Engineer: The surface this binder covers is a patch of helices and loops on an aminoglycoside phosphotransferase from Eubacteriales, taking in the C-terminal end of the sequence shown. The binder is a 92-residue minibinder.

Target: MNFEIINTRRNNKIYTNGIDTYKVFNENYDKRLVFLESFITTEVEAAGVKVPSIKEVTFNDNHWCFKSDSIKGDTLFSLIKNDPDNVDKYLDKMVEVHTSIHKFKCPKLPIQKDKLTDYINLSDLDEGMKIDLLDMLNTCPKHKKLVHGNFTPHNILLSDNGDYILDWNHAAQGSASADVARTYIWMKTNMPEYADLYLTKFCDATNTSSKYVHNWIPIVAAARLGKKNPGEEDLLNSLISIIEY

Starting design: MTDKQLLYKYAQRSFFYLVQAEVYRADGDPEGTADNEQRAANFMAEATAVLDRLLAAGDTSVIPKLEELKRGMTNPQVLAFMDRLLDRARRA

Predicted complex (target, then binder):
């Protein structure tokens, strides 16, 4: 059987044989996180979102694995990379897909504000700053929209059978503006020339003021510090230390 | 934290809660609106007190920074607050 690696991520590799796609987790990856992701993905699918349907969860040679049907298509990231003259059109599609997610509710998913609280507390920020940020977070509205938590062009797969959304591991119930703030932070690192354009397009499409997203940026950046990914600290601290609107 | 840093922090906290009050108002939640308006007012008072300390010490560098912070703002309550801070600073 011929397998092709189609993606390598920090905690997994994705393979395909043209019929099935396999998400293979690293050795000794916490199985509680494997089953949590399978649960979240299944809840999102049951709500009516197009996701790669998980058909099997297996454990072989110290690796957990999800088996899903192979979906023929291109990620928005590969399309932007290979066709940058049309980036404006691809960002419009990204906004369309992003806003479509927020129309769903998944009441069994984790609560976004609780997840943000936990990660702020795990950060190395001084206690005074943590208190300030948690007070700000606590006053935010308790919205209960489906949010992706890592909505990037890598996770949007355009197919003849519709747009599929990948990697629901971080999904929660929460605020669309906080979800966009997470995407904005990713873009500041990975596609900085388009970060403000994406925010403008999203806000125009939803009749939302960009200041609502800007209010979330320092909170989401602080929570991102709690994940302790190397190389992000300077950008994230700049987003926390001066609250921009 | 210096008084300049405190001024900018308190002003920015006030902006945060004014924007939050708008969200609650659009949601039809008068309790959330009133709570965030009160929090914004408290931080406005703190910012004003810090500004008065800086002005009493003769620090005129706050004016160009407050003008910089005002640029790009569109919320009428934020703009009104910034104008009050700037008017106060310019009169000193």
């Amino acid at each position: 059987m011929n397998f092709e690696i189609i993606n390598t991520r920090r905690n997994n590799k994705i393979y395909t044989n043209g019929i099935d796609t396999y998400k293979v987790f690293n050795e000794n990856y916490d199985k509680r996180l494997v089953f949590l992701e399978s649960f979240i993905t299944t809840e999102v699918e049951a709500a009516g979102v197009k996701v790669p349907s998980i058909k099997e969860v297996t454990f072989n040679d110290n690796h957990w694995c999800f088996k899903s049907d192979s979906i023929k298509g291109d990620t928005l990231f590969s399309l932007i990379k290979n066709d940058p003259d049309n980036v404006d059109k691809y960002l419009d599609k990204m906004v369309e897909v992003h806003t479509s997610i927020h129309k769903f509710k998944c009441p069994k998913l984790p609560i976004q504000k609780d997840k943000l609280t936990d990660y702020i507390n795990l950060s190395d920020l001084d206690e005074g700053m943590k208190i300030d940020l948690l007070d700000m977070l606590n006053t935010c509205p308790k919205h209960k929209k489906l949010v992706h938590g890592n909505f990037t062009p890598h996770n949007i797969l355009l197919s003849d059978n519709g747009d599929y959304i990948l990697d629901w591991n971080h999904a929660a119930q929460g605020s669309a503006s906080a979800d966009v703030a997470r995407t904005y932070i990713w873009m500041k690192t990975n596609m900085p020339e388009y970060a403000d354009l994406y925010l403008t397009k999203f806000c125009d499409a939803t009749n939302t003021s960009s200041k609502y997203v800007h209010n979330w940026i320092p909170i989401v950046a602080a929570a991102r510090l709690g994940k302790k990914n190397p190389g992000e600290e300077d950008l994230l601290n700049s987003l926390i230390s001066i609250i921009e609107y | 934290m210096t008084d300049k840093q405190l001024l900018y922090k308190y002003a920015q906290r006030s902006f945060f809660y004014l924007v939050q009050a708008e969200v609650y108002r659009a949601d039809g939640d008068p309790e959330g609106t009133a709570d965030n308006e009160q929090r914004a007012a408290n931080f406005m008072a703190e910012a004003t007190a810090v500004l008065d300390r800086l002005l009493a010490a003769g620090d005129t560098s706050v004016i160009p920074k407050l003008e910089e912070l005002k640029r790009g703002m569109t919320n009428p309550q934020v703009l009104a607050f910034m104008d009050r801070l700037l008017d106060r600073a310019r009169r000193a």

How do they fit together?

Analyst: Every structure and binding effect here is inferred by computation, and none is measured. Residues we discuss below 100 are the binder's, and those above 100 are the target's. Binder helix 1 makes most of the contacts. K9 and R13 form salt bridges with D132, F16 lies against M136, N215 and I219, and Q20, V23, Y24 and D27 follow the stretch from T139 to H143.

Engineer: What does R13L/E22M do to the starting design?

Analyst: Predicted binding is weaker. Leucine keeps R13's contact with M136 but cannot pair with D132, and methionine gives up E22's salt bridge to K211. Q20 also loses its hydrogen bonds to T139. The lost charge pairs may matter, but neither mutation is tested alone.

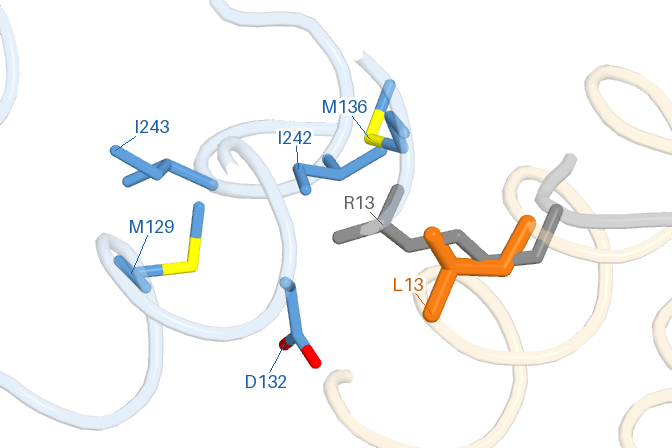
R13L near target D132, M136, I242 and I243, with the old side chain gray, the new one orange and target residues blue. Here and below, any dashes link polar atoms that lie close in one sampled model; the discussion ignores those that don't recur across predictions.

Engineer: What about F16Q?

Analyst: This variant is expected to be a weaker binder. Glutamine still touches M136 and keeps the backbone hydrogen bond to N215, but no longer reaches I219. A flexible, polar side chain probably fills this partly hydrophobic spot less well than a phenyl ring.

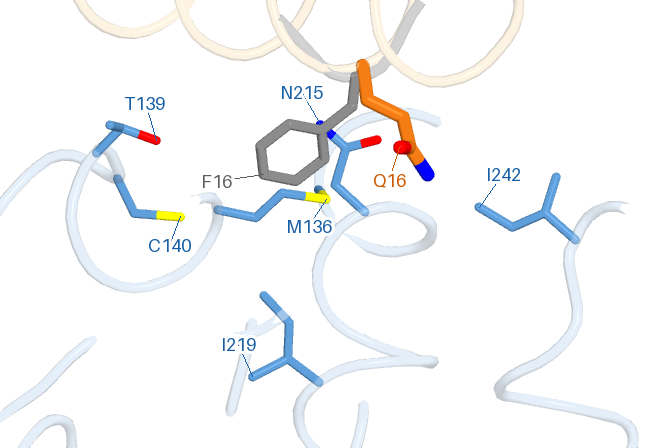
F16Q with target M136, N215 and I219.

Engineer: And F16V, which stays hydrophobic?

Analyst: The predicted effect is strongly negative, and no reliable bound arrangement emerges. Valine is short and branches near the backbone, so it probably cannot span M136, N215 and I219 as phenylalanine does.

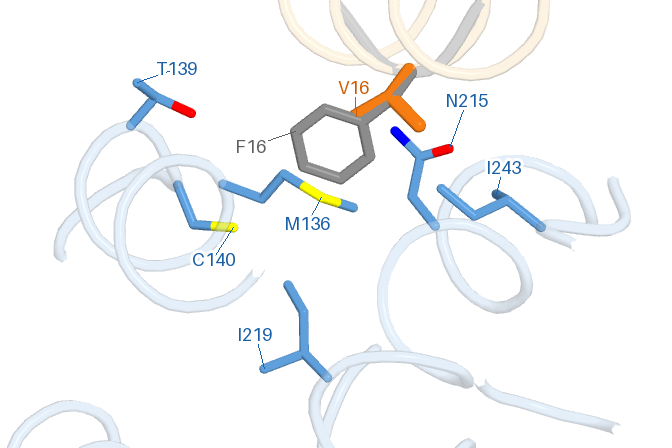
F16V, laid onto the earlier design's pose, near target M136, N215 and I219.

Engineer: How does F16S fare?

Analyst: Predicted binding is much weaker, again with the binder's placement uncertain. Serine offers neither the ring's reach nor its nonpolar surface, and would likely leave a gap beside M136 and I219.

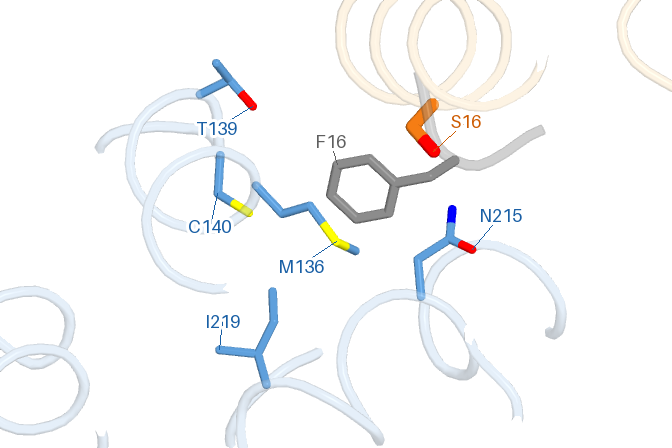
F16S beside target M136, C140, N215 and I219.

Engineer: What happens with Q12V/N36Q?

Analyst: It is expected to be a stronger binder and becomes the best design so far, so both mutations carry forward. Q12 rested on I242 and I243 and hydrogen-bonded to the I243 backbone, whereas valine sits against Y245. Position 36, in helix 2, only grazes T139 before and after. A nonpolar partner for the Y245 ring may help, though the credit belongs to the pair. The gain comes despite losing the salt bridge between E22 and K211.

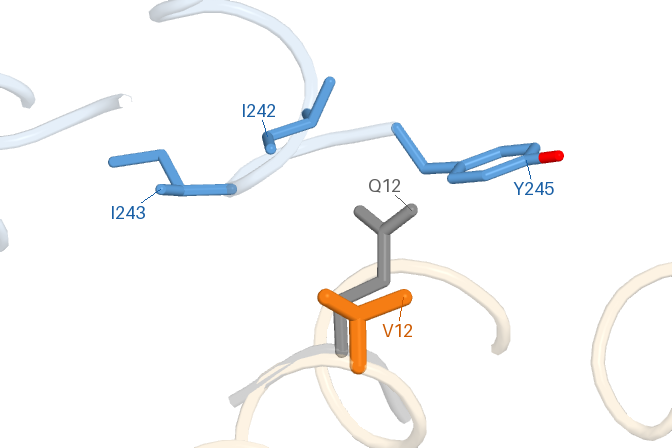
Q12V with target I242, I243 and Y245.

Engineer: On that new background, what does Y24L do?

Analyst: It is predicted to be very harmful. Leucine keeps the contact with P141 but loses tyrosine's hydrogen bond to the T139 backbone. The bonds from Q20 to T139 and from D27 to H143 go too. Tyrosine seems to secure this end of the helix by combining a ring against proline with a hydroxyl that reaches the backbone.

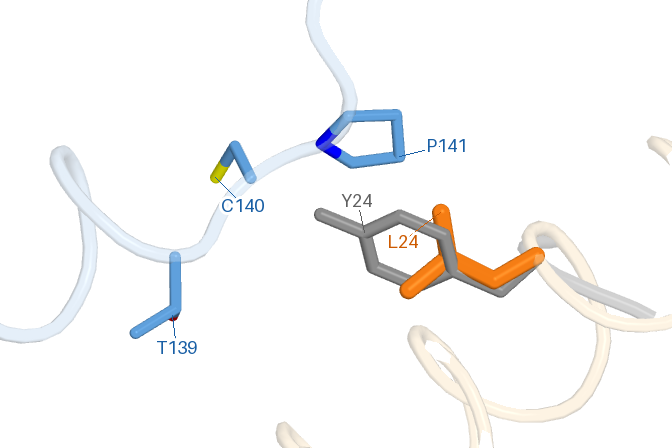
Y24L alongside target T139, C140 and P141.

Engineer: What comes of K9Q/E68K?

Analyst: Predicted binding is far weaker. K9 paired with D132 and lay against E244, while neutral glutamine merely brushes D132. Q20 also loses contact with T139 and C140. Position 68, in helix 3, has no lasting target contact in either form, so the lost salt bridge is the likelier cause, although it is not isolated.

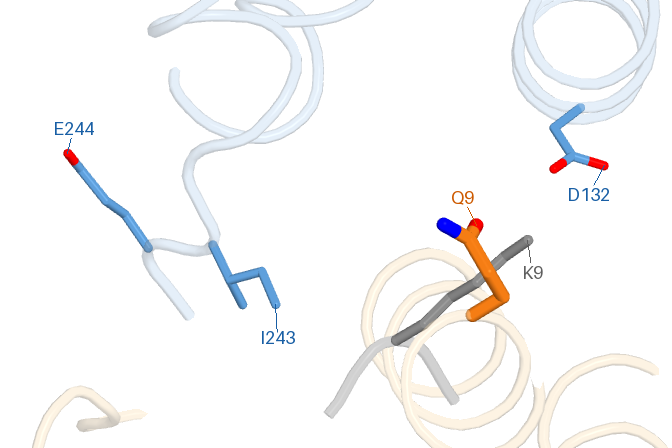
K9Q near target D132, I243 and E244.

Engineer: And R13M/Y24N?

Analyst: The predicted effect is strongly negative, leaving no trustworthy complex to inspect. Methionine removes the charge R13 offered D132, and asparagine is probably too short to reproduce Y24's contacts with T139 and P141. Either or both could be responsible.

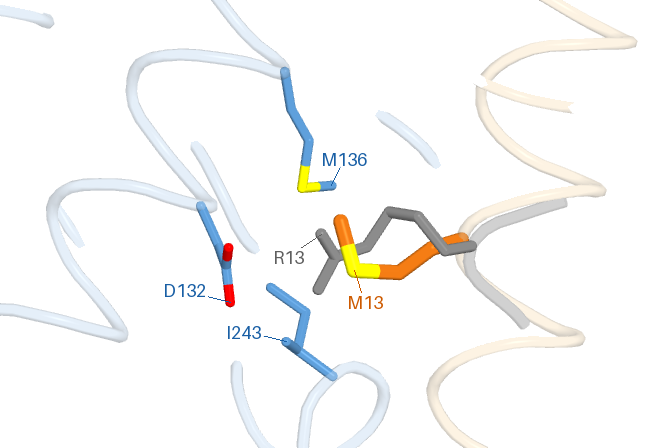
R13M with target D132, M136 and I243.

Engineer: How does Q20E/Y24L compare with the best design so far?

Analyst: It is expected to be a weaker binder, though the drop is smaller than for Y24L alone. The binder shifts, and E20 trades glutamine's hydrogen bond to T139 for bonds to H143 and Y212. L24 still touches P141, but F16 loses I219 and its backbone bond to N215. Glutamate's new contacts may partly offset the missing tyrosine.

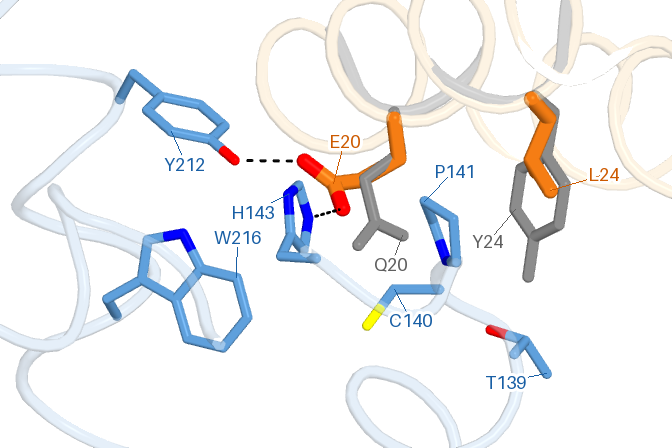
Q20E/Y24L, with the old binder laid onto the new pose, near target T139, P141, H143 and Y212.

Engineer: What does F16S do now that V12 and Q36 are present?

Analyst: It is again predicted to be very harmful, with no dependable binding geometry. Those two mutations apparently cannot make up for losing the ring against M136, N215 and I219.

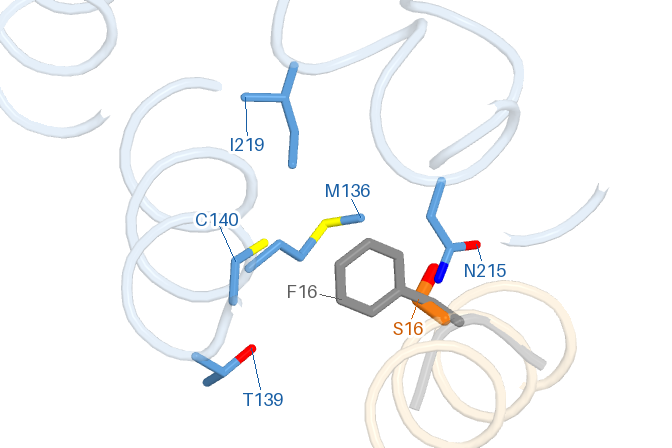
F16S, laid onto the earlier design's pose, near target M136, N215 and I219.

Engineer: What about Q5N/Y8W, near the start of helix 1?

Analyst: Predicted binding is essentially unchanged, and the pair is not kept. Q5 only skimmed E244, and asparagine makes no consistent contact. Y8 lay against Y245, while tryptophan just grazes I242. Q20's bond to T139 also disappears. This edge of the interface seems tolerant.

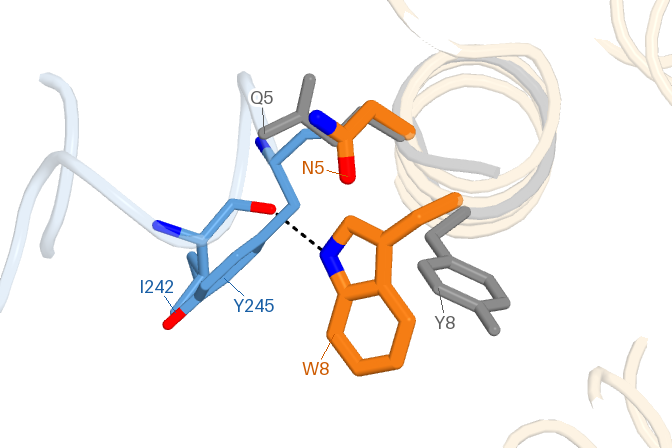
Q5N/Y8W near target I242 and Y245.

Engineer: And R13S/F16R?

Analyst: Together they are predicted to be harmless, without improving on the best design so far. Serine gives up R13's contacts with D132 and M136. R16 no longer touches I219, but keeps phenylalanine's contacts with M136 and N215, reaches Y245, and hydrogen-bonds to the backbone of S241 and E244. Arginine's long chain may supply the packing while its tip finds compensating partners. Neither R13 nor F16 is therefore indispensable, though we only see these replacements together.

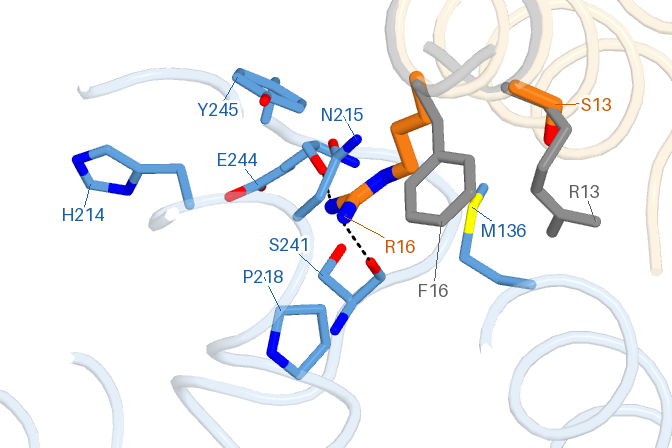
R13S/F16R with target M136, N215, S241, E244 and Y245.

Engineer: What is the result for Y24L/E68K?

Analyst: This is expected to be a much weaker binder, and its position on the target is unresolved. Leucine cannot make Y24's hydrogen bond to T139, and E68 had no stable contact to lose. Y24L alone has a similarly large predicted cost, so E68K is not needed to explain it.

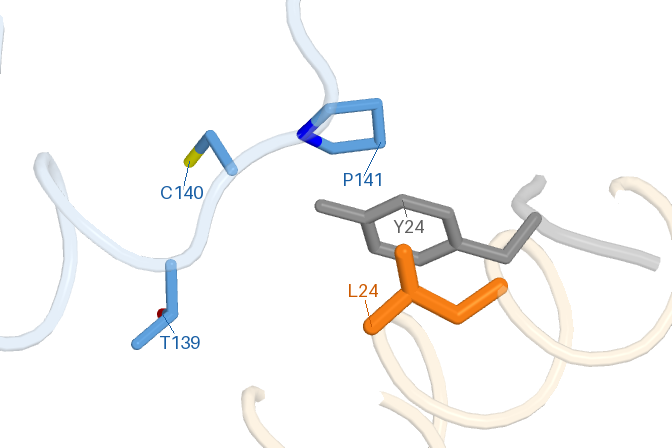
Y24L beside target T139, C140 and P141.

Engineer: How about D27Y/K65Q?

Analyst: The predicted effect is negative. Y27 still hydrogen-bonds to H143 and adds packing against it and P141. In helix 3, glutamine loses K65's faint contact with Y245, and elsewhere Q20 loses its bond to T139. The contacts do not clearly explain the decline, and the added packing does not ensure a better prediction.

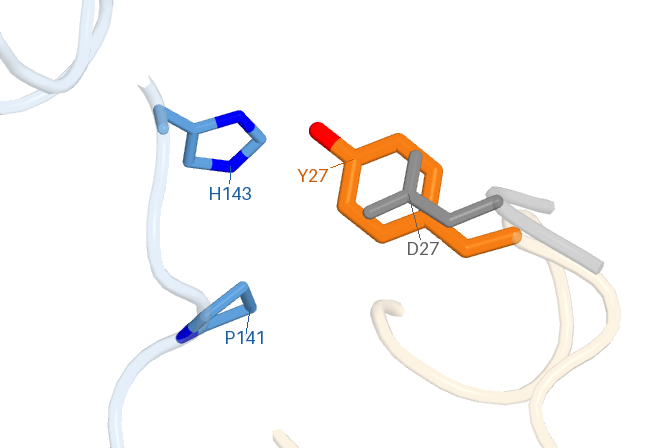
D27Y with target P141 and H143.

Engineer: What does Y17S change?

Analyst: Predicted binding becomes much weaker. Tyrosine rested on T139, and serine holds no contact. The binder shifts: F15 meets S209 and K211, while F16 loses I219 and its backbone bond to N215. Y17's bulk may help keep the helix seated, beyond what its own contact suggests.

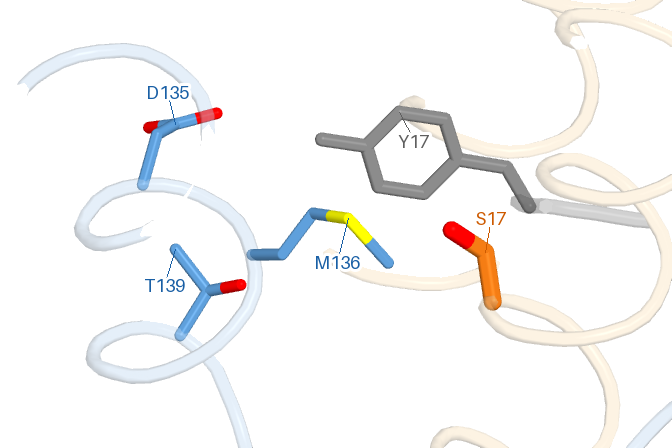
Y17S near target D135, M136 and T139.

Engineer: And F16Y, which adds a hydroxyl?

Analyst: It is predicted to be very harmful. Tyrosine keeps the contacts with M136 and N215 and gains a hydrogen bond to the M136 backbone, but loses I219. Accommodating the hydroxyl on a rigid ring may pull it away from that hydrophobic contact. Arginine also loses I219 in R13S/F16R, but reaches other partners at the target's C-terminus.

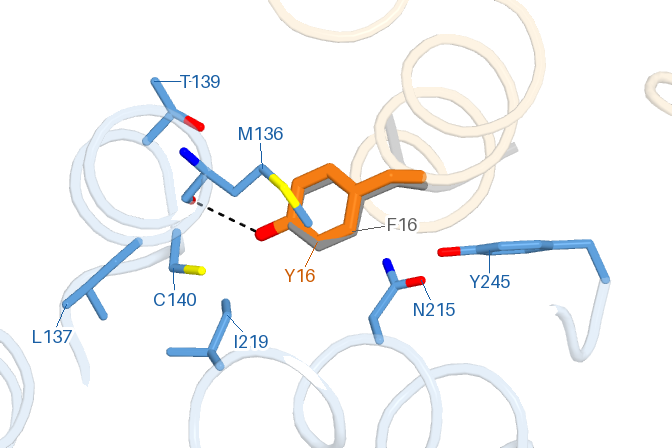
F16Y among target M136, L137, N215 and I219.

Engineer: What happens with K9E?

Analyst: The predicted effect is severely negative, and no credible docking remains. Lysine paired with D132 and lay beside E244, so glutamate would put a negative charge between acidic neighbors. Along with K9Q/E68K, this suggests that position 9 needs its positive charge.

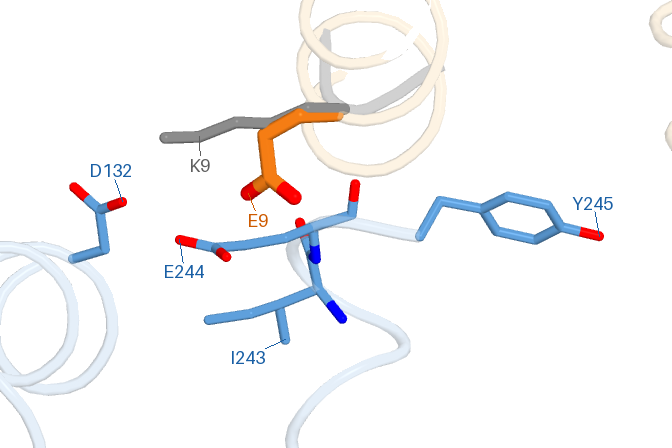
K9E, laid onto the earlier design's pose, near target D132 and E244.

Engineer: What about Q20N?

Analyst: Predicted binding is stronger, making this the best design so far. Asparagine gives up the hydrogen bond to T139 for one to N215, keeps C140 and adds P141. F16 and Y24 also gain contact with C140, and Q36 bonds to the T139 backbone. The shorter amide may let its neighbors settle closer. It also shows that position 20 can do without the T139 bond.

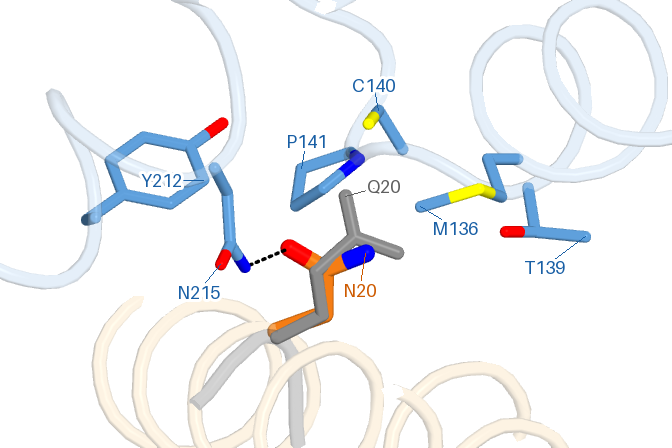
Q20N with target T139, C140, P141 and N215.

Engineer: Which design is best overall?

Analyst: The one carrying Q12V/Q20N/N36Q. It is expected to be a much stronger binder than the starting design, and its interface is modelled with confidence.

Final design: MTDKQLLYKYAVRSFFYLVNAEVYRADGDPEGTADQEQRAANFMAEATAVLDRLLAAGDTSVIPKLEELKRGMTNPQVLAFMDRLLDRARRA

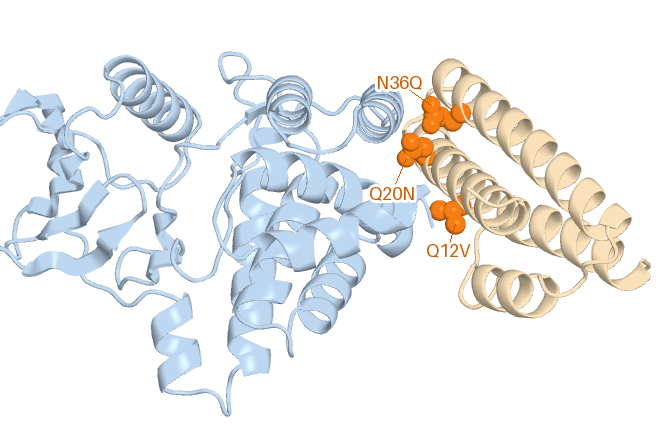
The whole final complex, with the target pale blue, the binder pale orange and side chains that differ from the start as orange spheres.

Engineer: So what does this target want from a binder?

Analyst: The predictions favor a helix with a positive charge at position 9 facing D132 and E244, phenylalanine at 16 against M136, C140, N215 and I219, and tyrosine at 24 on P141, bonding to the nearby backbone. They favor a short amide at 20 to reach N215, and V12 against Y245 together with Q36 beside T139. Y17 is worth keeping for its apparent role in seating the helix, although it is not among the final design's steady contacts. R13 adds salt bridges to the acidic patch, and its replacement is tolerated only alongside F16R among these variants. Positions 5 and 8 look more permissive.

The changes to avoid are removing or reversing the charge at 9, shrinking 17 to serine, and giving up the tyrosine at 24. At 16, the predictions disfavor small side chains, glutamine and even the extra hydroxyl of tyrosine.